Engineer: The target is the iron donor protein CyaY from Bryobacterales: MLTDQEFQQRVDQTLETVFAKLAGASDDYDFDVDMNNGALTVEFEEPRERFVVSPNSPVKQIWVSAHVQSYKFDWKPEADAFVLPDSGQTLEDLMVSAIQKRIPDFHL

The starting antibody Fv, numbered sequentially along each chain, is: VH: EVQLVESGGGLVQPGRSLRLSCAASGFTSSLKQMNWVRQAPGKGLEWVSGINKSSTRISYADSVQGRFTISRDNGKNSLYLQMNSLRAEDTALYFCAKGYLLGIPNVYFSVWGQGTMVTVSS VL: QSELTQPRSVSGSPGQSVTISCTGSSSNIGAGYYVHWYQQHPGKAPKLLISGDDKRPSGVPDRFSGSKSGNTASLTISGLQAEDEADYYCQSYDSSSNAYVFGTGTDVTVL

Here is the predicted structure of the unmutated complex.
Amino acid sequence: MLTDQEFQQRVDQTLETVFAKLAGASDDYDFDVDMNNGALTVEFEEPRERFVVSPNSPVKQIWVSAHVQSYKFDWKPEADAFVLPDSGQTLEDLMVSAIQKRIPDFHL
Amino acid sequence: EVQLVESGGGLVQPGRSLRLSCAASGFTSSLKQMNWVRQAPGKGLEWVSGINKSSTRISYADSVQGRFTISRDNGKNSLYLQMNSLRAEDTALYFCAKGYLLGIPNVYFSVWGQGTMVTVSS
Amino acid sequence: QSELTQPRSVSGSPGQSVTISCTGSSSNIGAGYYVHWYQQHPGKAPKLLISGDDKRPSGVPDRFSGSKSGNTASLTISGLQAEDEADYYCQSYDSSSNAYVFGTGTDVTVL
């Protein structure tokens, strides 16, 4: 459905938006966030843990690895967002809930 | 493996200044809230000052407000305390402490250095 | 600057339980801010013992437990051991002074 150019444009916008929000919050919560080679990472100490958000262009999805689980987001035009097919959660929704497992009081 | 090492303590006369440093090593993530905590000989712990990662939220105990300045250099993983107009009651062992953020304002001090002694005496 | 009030000392025999109180006010513990506990042996830096009222970090024995109600937090040491002889401090945030505040400290003696 999406062309490669359309997918990349929507991925870039989505990841930059989520990165900006998490980067702003990282002053106030004990995690680090970084964007490198088109992938977004969230890192924790005590204990060490890492979440990875990366595009998968062949399948037109955003993939997230968090808490030893994998999540695959599809573009939904009616939501104007990448969402989990089963729940309708956005990337931001999932990242907030994943961080909350480590930091219960976390919010954006 | 993770370590905080304070330096810059010494004996000084009242009214003089000292600058304390704290070097952090072995951490794999950026340091967030950093703090100075002091303990006068034979006394309890007293929080002195704290600073967030971006240096946009800085706070001081009333007893040091206006005389002490906390700062940090994130490129060097270092924390500083500029102590001006020192008084006898500032005599203490000064600890550097890493804060663990539970969400503002809840912080606990997860890693401590061994301290650097400041003695203010004529 | 505000302080949290702790008993000056408590003592117990090996195997007994001791409880250390930490009493604050409506601007700190009574406002719902978390209470944390530190152990300090002579000549050593403090060590985190309990965080977030009742959470035990990895490596802290399960004989240490924390609780909080109203303006008062408590640290209980069950099955007291000789190595528990140390000073103990509670800590919270105080909104009236915008400061992190420690308790007055408690000297635990093992008889």

Analyst: All structures and binding effects here are computed, not measured.

Engineer: VH V107, in CDR-H3, has no steady target contact. I need a binder at least as good as the parent. Does V107R clear that bar?

Analyst: No, it is predicted to fall short. No reliable pose emerges, so the cause is unclear, and the starting design remains the parent.

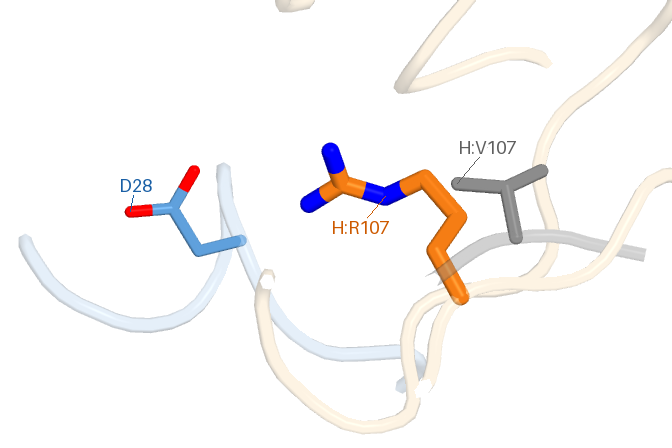
VH V107R with target D28, showing the old side chain in gray, the new in orange and the target in blue. In every panel, a dashed line is a polar contact in that particular model; the text follows the consensus of the predictions, so the two can differ.

Engineer: VH R57 in CDR-H2 forms a salt bridge with target D28. In CDR-H3, Y100 rests on target D30, while L101 lies against target D28 and Y29 and hydrogen-bonds to D30 through its backbone. How does VH R57H/Y100H/L101H look for binding?

Analyst: Poor; predicted binding deteriorates, and the parent stays. The pose is uncertain, though histidine may replace the CDR-H3 packing poorly.

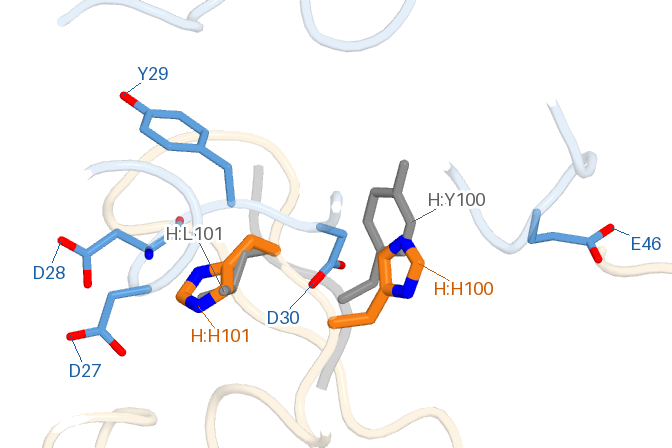
VH Y100H/L101H with target D27, D28, Y29, D30 and E46.

Engineer: What does VH R57H alone, replacing the arginine paired with target D28, do to affinity?

Analyst: It raises predicted affinity greatly, and this becomes the parent. VH H57 has no steady contact, and VH S54 loses its hydrogen bond to target D27. However, backbone-to-backbone bonds appear from VH L101 to target D30, and from VH G103 and I104 to target D28. Better seating of CDR-H3 may outweigh the lost salt bridge. The previous loss therefore points to Y100H, L101H or both.

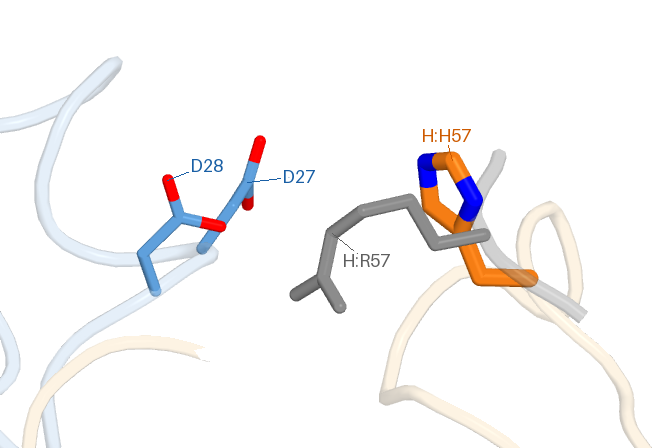
VH R57H with target D27 and D28.

Engineer: VH S54 and H57 now lack steady contacts, while VH L101 lies along target D28, Y29 and D30. Claim: VH S54D/H57R/L101I and the parent bind about equally. True or false?

Analyst: False; the variant is predicted to bind better and becomes the parent. VH I101 keeps leucine's contacts, and VH D54 makes no steady ones. VH R57 regains target D28 and bonds to the D27 backbone. VH S29 and K53 pick up target D32, and VH K98 meets target E46, though VH T28 and G103 each lose a hydrogen bond. Broader pairing with acidic residues may help, but no single substitution can take the credit.

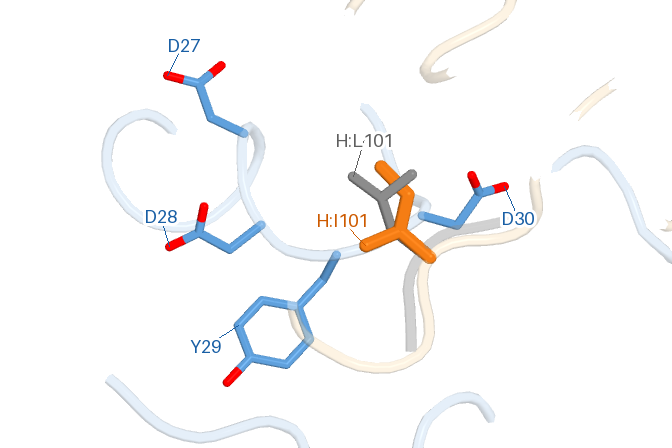
VH L101I with target D27, D28, Y29 and D30.

Engineer: VH Y100 rests against target D30 and E46. VH L102 grazes target Y29, I103 and D105, and VH G103 grazes target D28 and Y29. Gain, loss or no change from VH Y100F/L102W/G103P?

Analyst: A large predicted loss, so the parent stays. There is no dependable pose, but a rigid proline or bulky tryptophan could distort a loop that binds through its backbone.

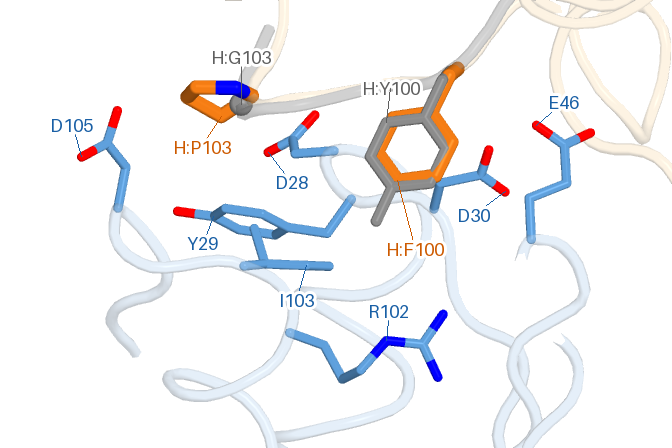
VH Y100F/G103P with target residues including D28, Y29, D30 and E46.

Engineer: VH V107, VL P57 in CDR-L2 and VL Y93 in CDR-L3 have no steady target contacts. Is VH V107I with VL P57A/Y93W at least as good as the parent?

Analyst: Yes, it about matches it in predicted binding, but is not carried forward. The new residues also stay off the target, which may explain the tolerance. VH S30 loses a backbone hydrogen bond to target D32 at no evident cost.

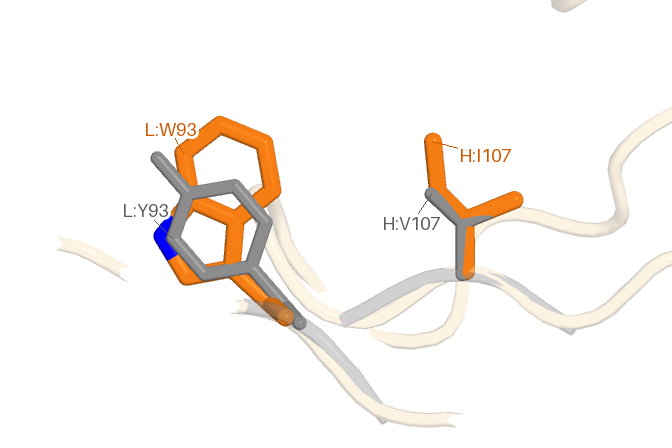
VH V107I and VL Y93W, with no target residue close enough to draw.

Engineer: VH T28, in CDR-H1, hydrogen-bonds to target E45 and leans on R48. VH R57 holds target D27 and D28, and VH L102 only brushes the target. How does VH T28S/R57Y/L102I look?

Analyst: Very poor; modelled binding deteriorates sharply, and the parent stays. VH S28 keeps threonine's contacts and VH I102 stays peripheral, but VH Y57 has no steady partner, and VH S29 and K53 lose their bonds to target D32. Those losses may matter together. The missing arginine alone is a doubtful explanation, since R57H also removes it.

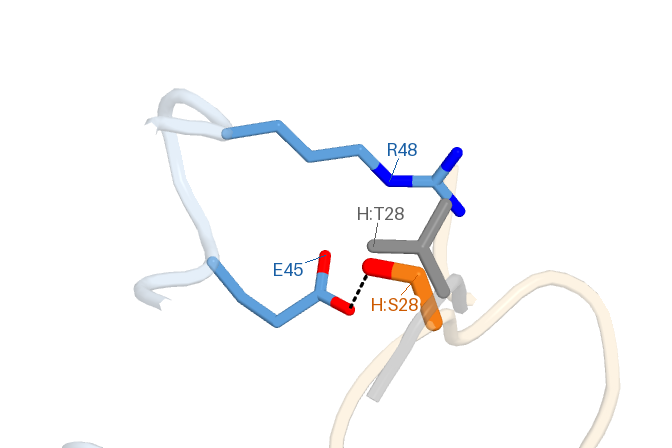
VH T28S with target E45 and R48.

Engineer: VH S29 hydrogen-bonds to target D32 and E45. VH K32 pairs with target D32 and bonds to the backbone of target S26 and F31. VH Y100 covers target D30 and E46. What does VH S29R/K32S/Y100R do to affinity?

Analyst: It lowers expected affinity greatly, so the parent stays. The pose is unresolved, but serine lacks lysine's reach and charge, and arginines elsewhere may not compensate.

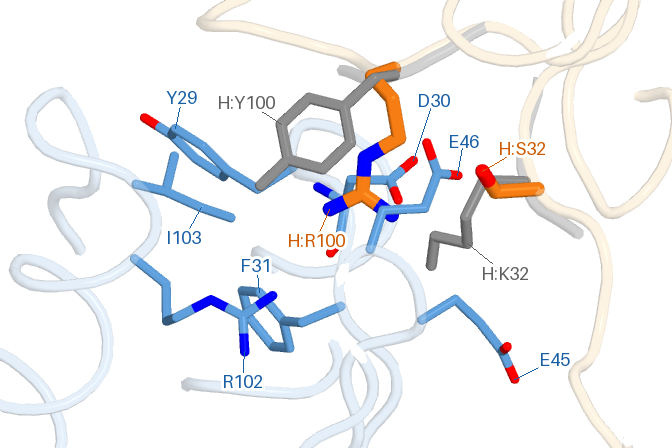
VH K32S/Y100R laid onto the parent's pose, with target residues including D30, F31, E45 and E46.

Engineer: VH G99, in CDR-H3, just brushes target D30. Claim: G99R and the parent bind about equally. True or false?

Analyst: False; the variant is predicted to bind far worse and is dropped. It cannot be placed reliably. Despite the nearby acid, the loop probably needs glycine's small size or backbone freedom.

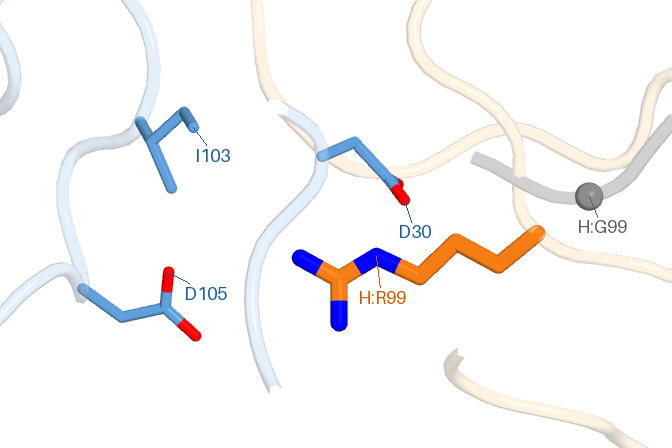
VH G99R with target D30, I103 and D105.

Engineer: VL K55, in CDR-L2, has no steady target contact, like VH V107 and VL Y93. Gain, loss or no change from VH V107I with VL K55E/Y93W?

Analyst: A predicted gain, making this the parent. None of the new residues holds the target. VH F27 now rests on target E45, and VH S30 loses its backbone bond to target D32, which hardly explains the gain. The earlier neutral variant has VL P57A instead of K55E, so either K55E helps indirectly or P57A masks a benefit of the shared substitutions.

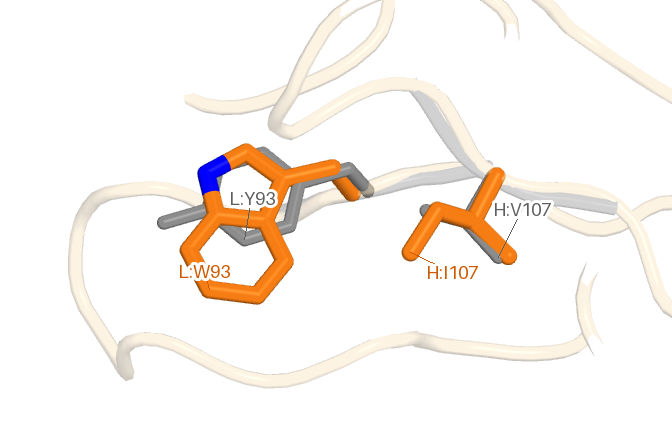
VH V107I and VL Y93W, with no target residue near enough to show.

Engineer: VH G26 bonds through its backbone to target R48, VH S30 grazes target D32, and VH S110 in CDR-H3 hydrogen-bonds to target E46. I need at least the parent's binding. Does VH G26Y/S30R/S110H clear that bar?

Analyst: No, the prediction falls far short, and the parent stays. VH H110 keeps target E46, and VH R30 forms salt bridges with target D32 and E43, but sits near the like-charged target R48. VH Y26 loses glycine's bond, while VH F27 and T28 let go of target E45. Repulsion and disrupted CDR-H1 contacts plausibly outweigh the new salt bridges.

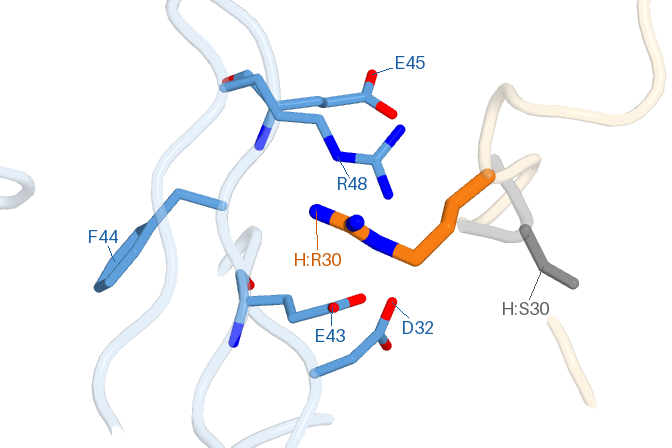
VH S30R with target D32, E43, F44, E45 and R48.

Engineer: VH T28 contacts target E45 and R48. VH K32 and K53 both pair with target D32, and K32 also bonds to the target backbone. How does VH T28H/K32V/K53R look?

Analyst: Very poor; computed binding drops steeply, and the variant is set aside. No trustworthy pose shows why, but valine cannot supply lysine's salt bridge or side-chain hydrogen bonds.

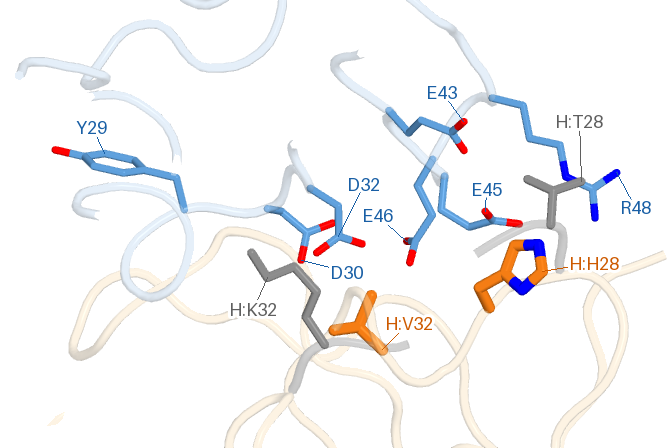
VH T28H/K32V laid onto the parent's pose, with target residues including D30, D32, E45 and R48.

Engineer: VH Y100 sits against target D30 and E46, VH I101 lines target D28 through D30, and VH L102 skims target Y29, I103 and D105. What does VH Y100F/I101R/L102H do to affinity?

Analyst: It lowers predicted affinity greatly, leaving the parent in place. The new contacts are uncertain. Arginine may fit badly where leucine and isoleucine both pack, though the other substitutions could contribute.

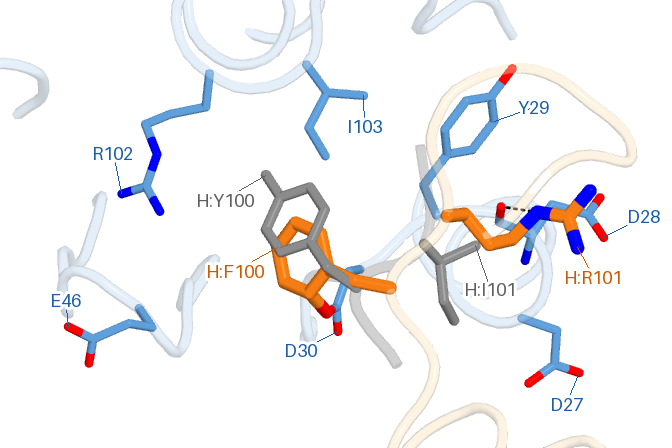
VH Y100F/I101R with target residues including D28, Y29, D30 and E46.

Engineer: VH G26 bonds to target R48, VH K32 to target S26, F31 and D32, and VH N52 in CDR-H2 to target D27. Claim: VH G26W/K32L/N52H and the parent bind about equally. True or false?

Analyst: False; predicted binding is far worse, and the parent stays. No clear pose emerges. Losing the lysine is again a plausible cause, although no variant changes it alone.

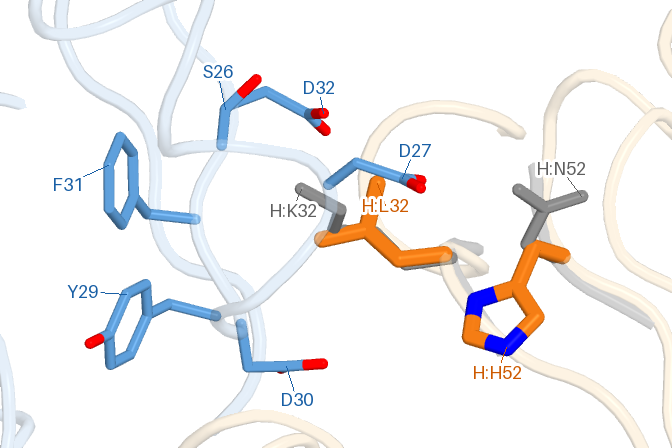
VH K32L/N52H laid onto the parent's pose, with target residues including S26, D27, F31 and D32.

Engineer: Which design is best overall?

Analyst: The one carrying VH S54D/L101I/V107I and VL K55E/Y93W, predicted to bind far better than the start, with a confidently modelled interface: VH: EVQLVESGGGLVQPGRSLRLSCAASGFTSSLKQMNWVRQAPGKGLEWVSGINKDSTRISYADSVQGRFTISRDNGKNSLYLQMNSLRAEDTALYFCAKGYILGIPNIYFSVWGQGTMVTVSS VL: QSELTQPRSVSGSPGQSVTISCTGSSSNIGAGYYVHWYQQHPGKAPKLLISGDDERPSGVPDRFSGSKSGNTASLTISGLQAEDEADYYCQSWDSSSNAYVFGTGTDVTVL

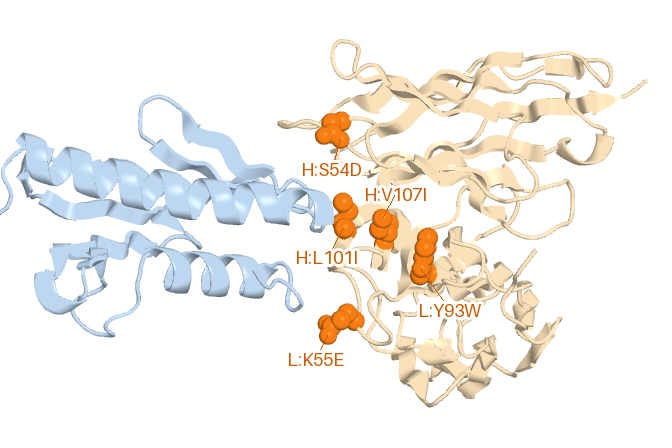
The final complex, with the target pale blue, the binder pale orange and side chains that differ from the start as orange spheres.

Engineer: What does this target want from a binder?

Analyst: The predictions favor precisely placed positive charges against its acidic surface: VH K32 and K53 at target D32, and VH K98 at target D30 and E46. VH R57 pairs with target D27 and D28, but its value may depend on context, since histidine does far better in the starting design.

They also favor backbone hydrogen bonds and packing along target D28 to D30, with aliphatic residues at VH 101 and 104, tyrosine at VH 100 and glycine at VH 99. Small residues, VH G26, T28 and S29, suit target E45 and R48. Polar VH N52, VH S110 and VL Y34 bond to target D27, E46 and D105 respectively.

They disfavor adding arginine merely because the target is acidic, most clearly at VH 99 and 107. On the weaker evidence of combined substitutions, they also disfavor replacing VH K32, crowding CDR-H1, or putting histidine, arginine or proline into the tip of CDR-H3.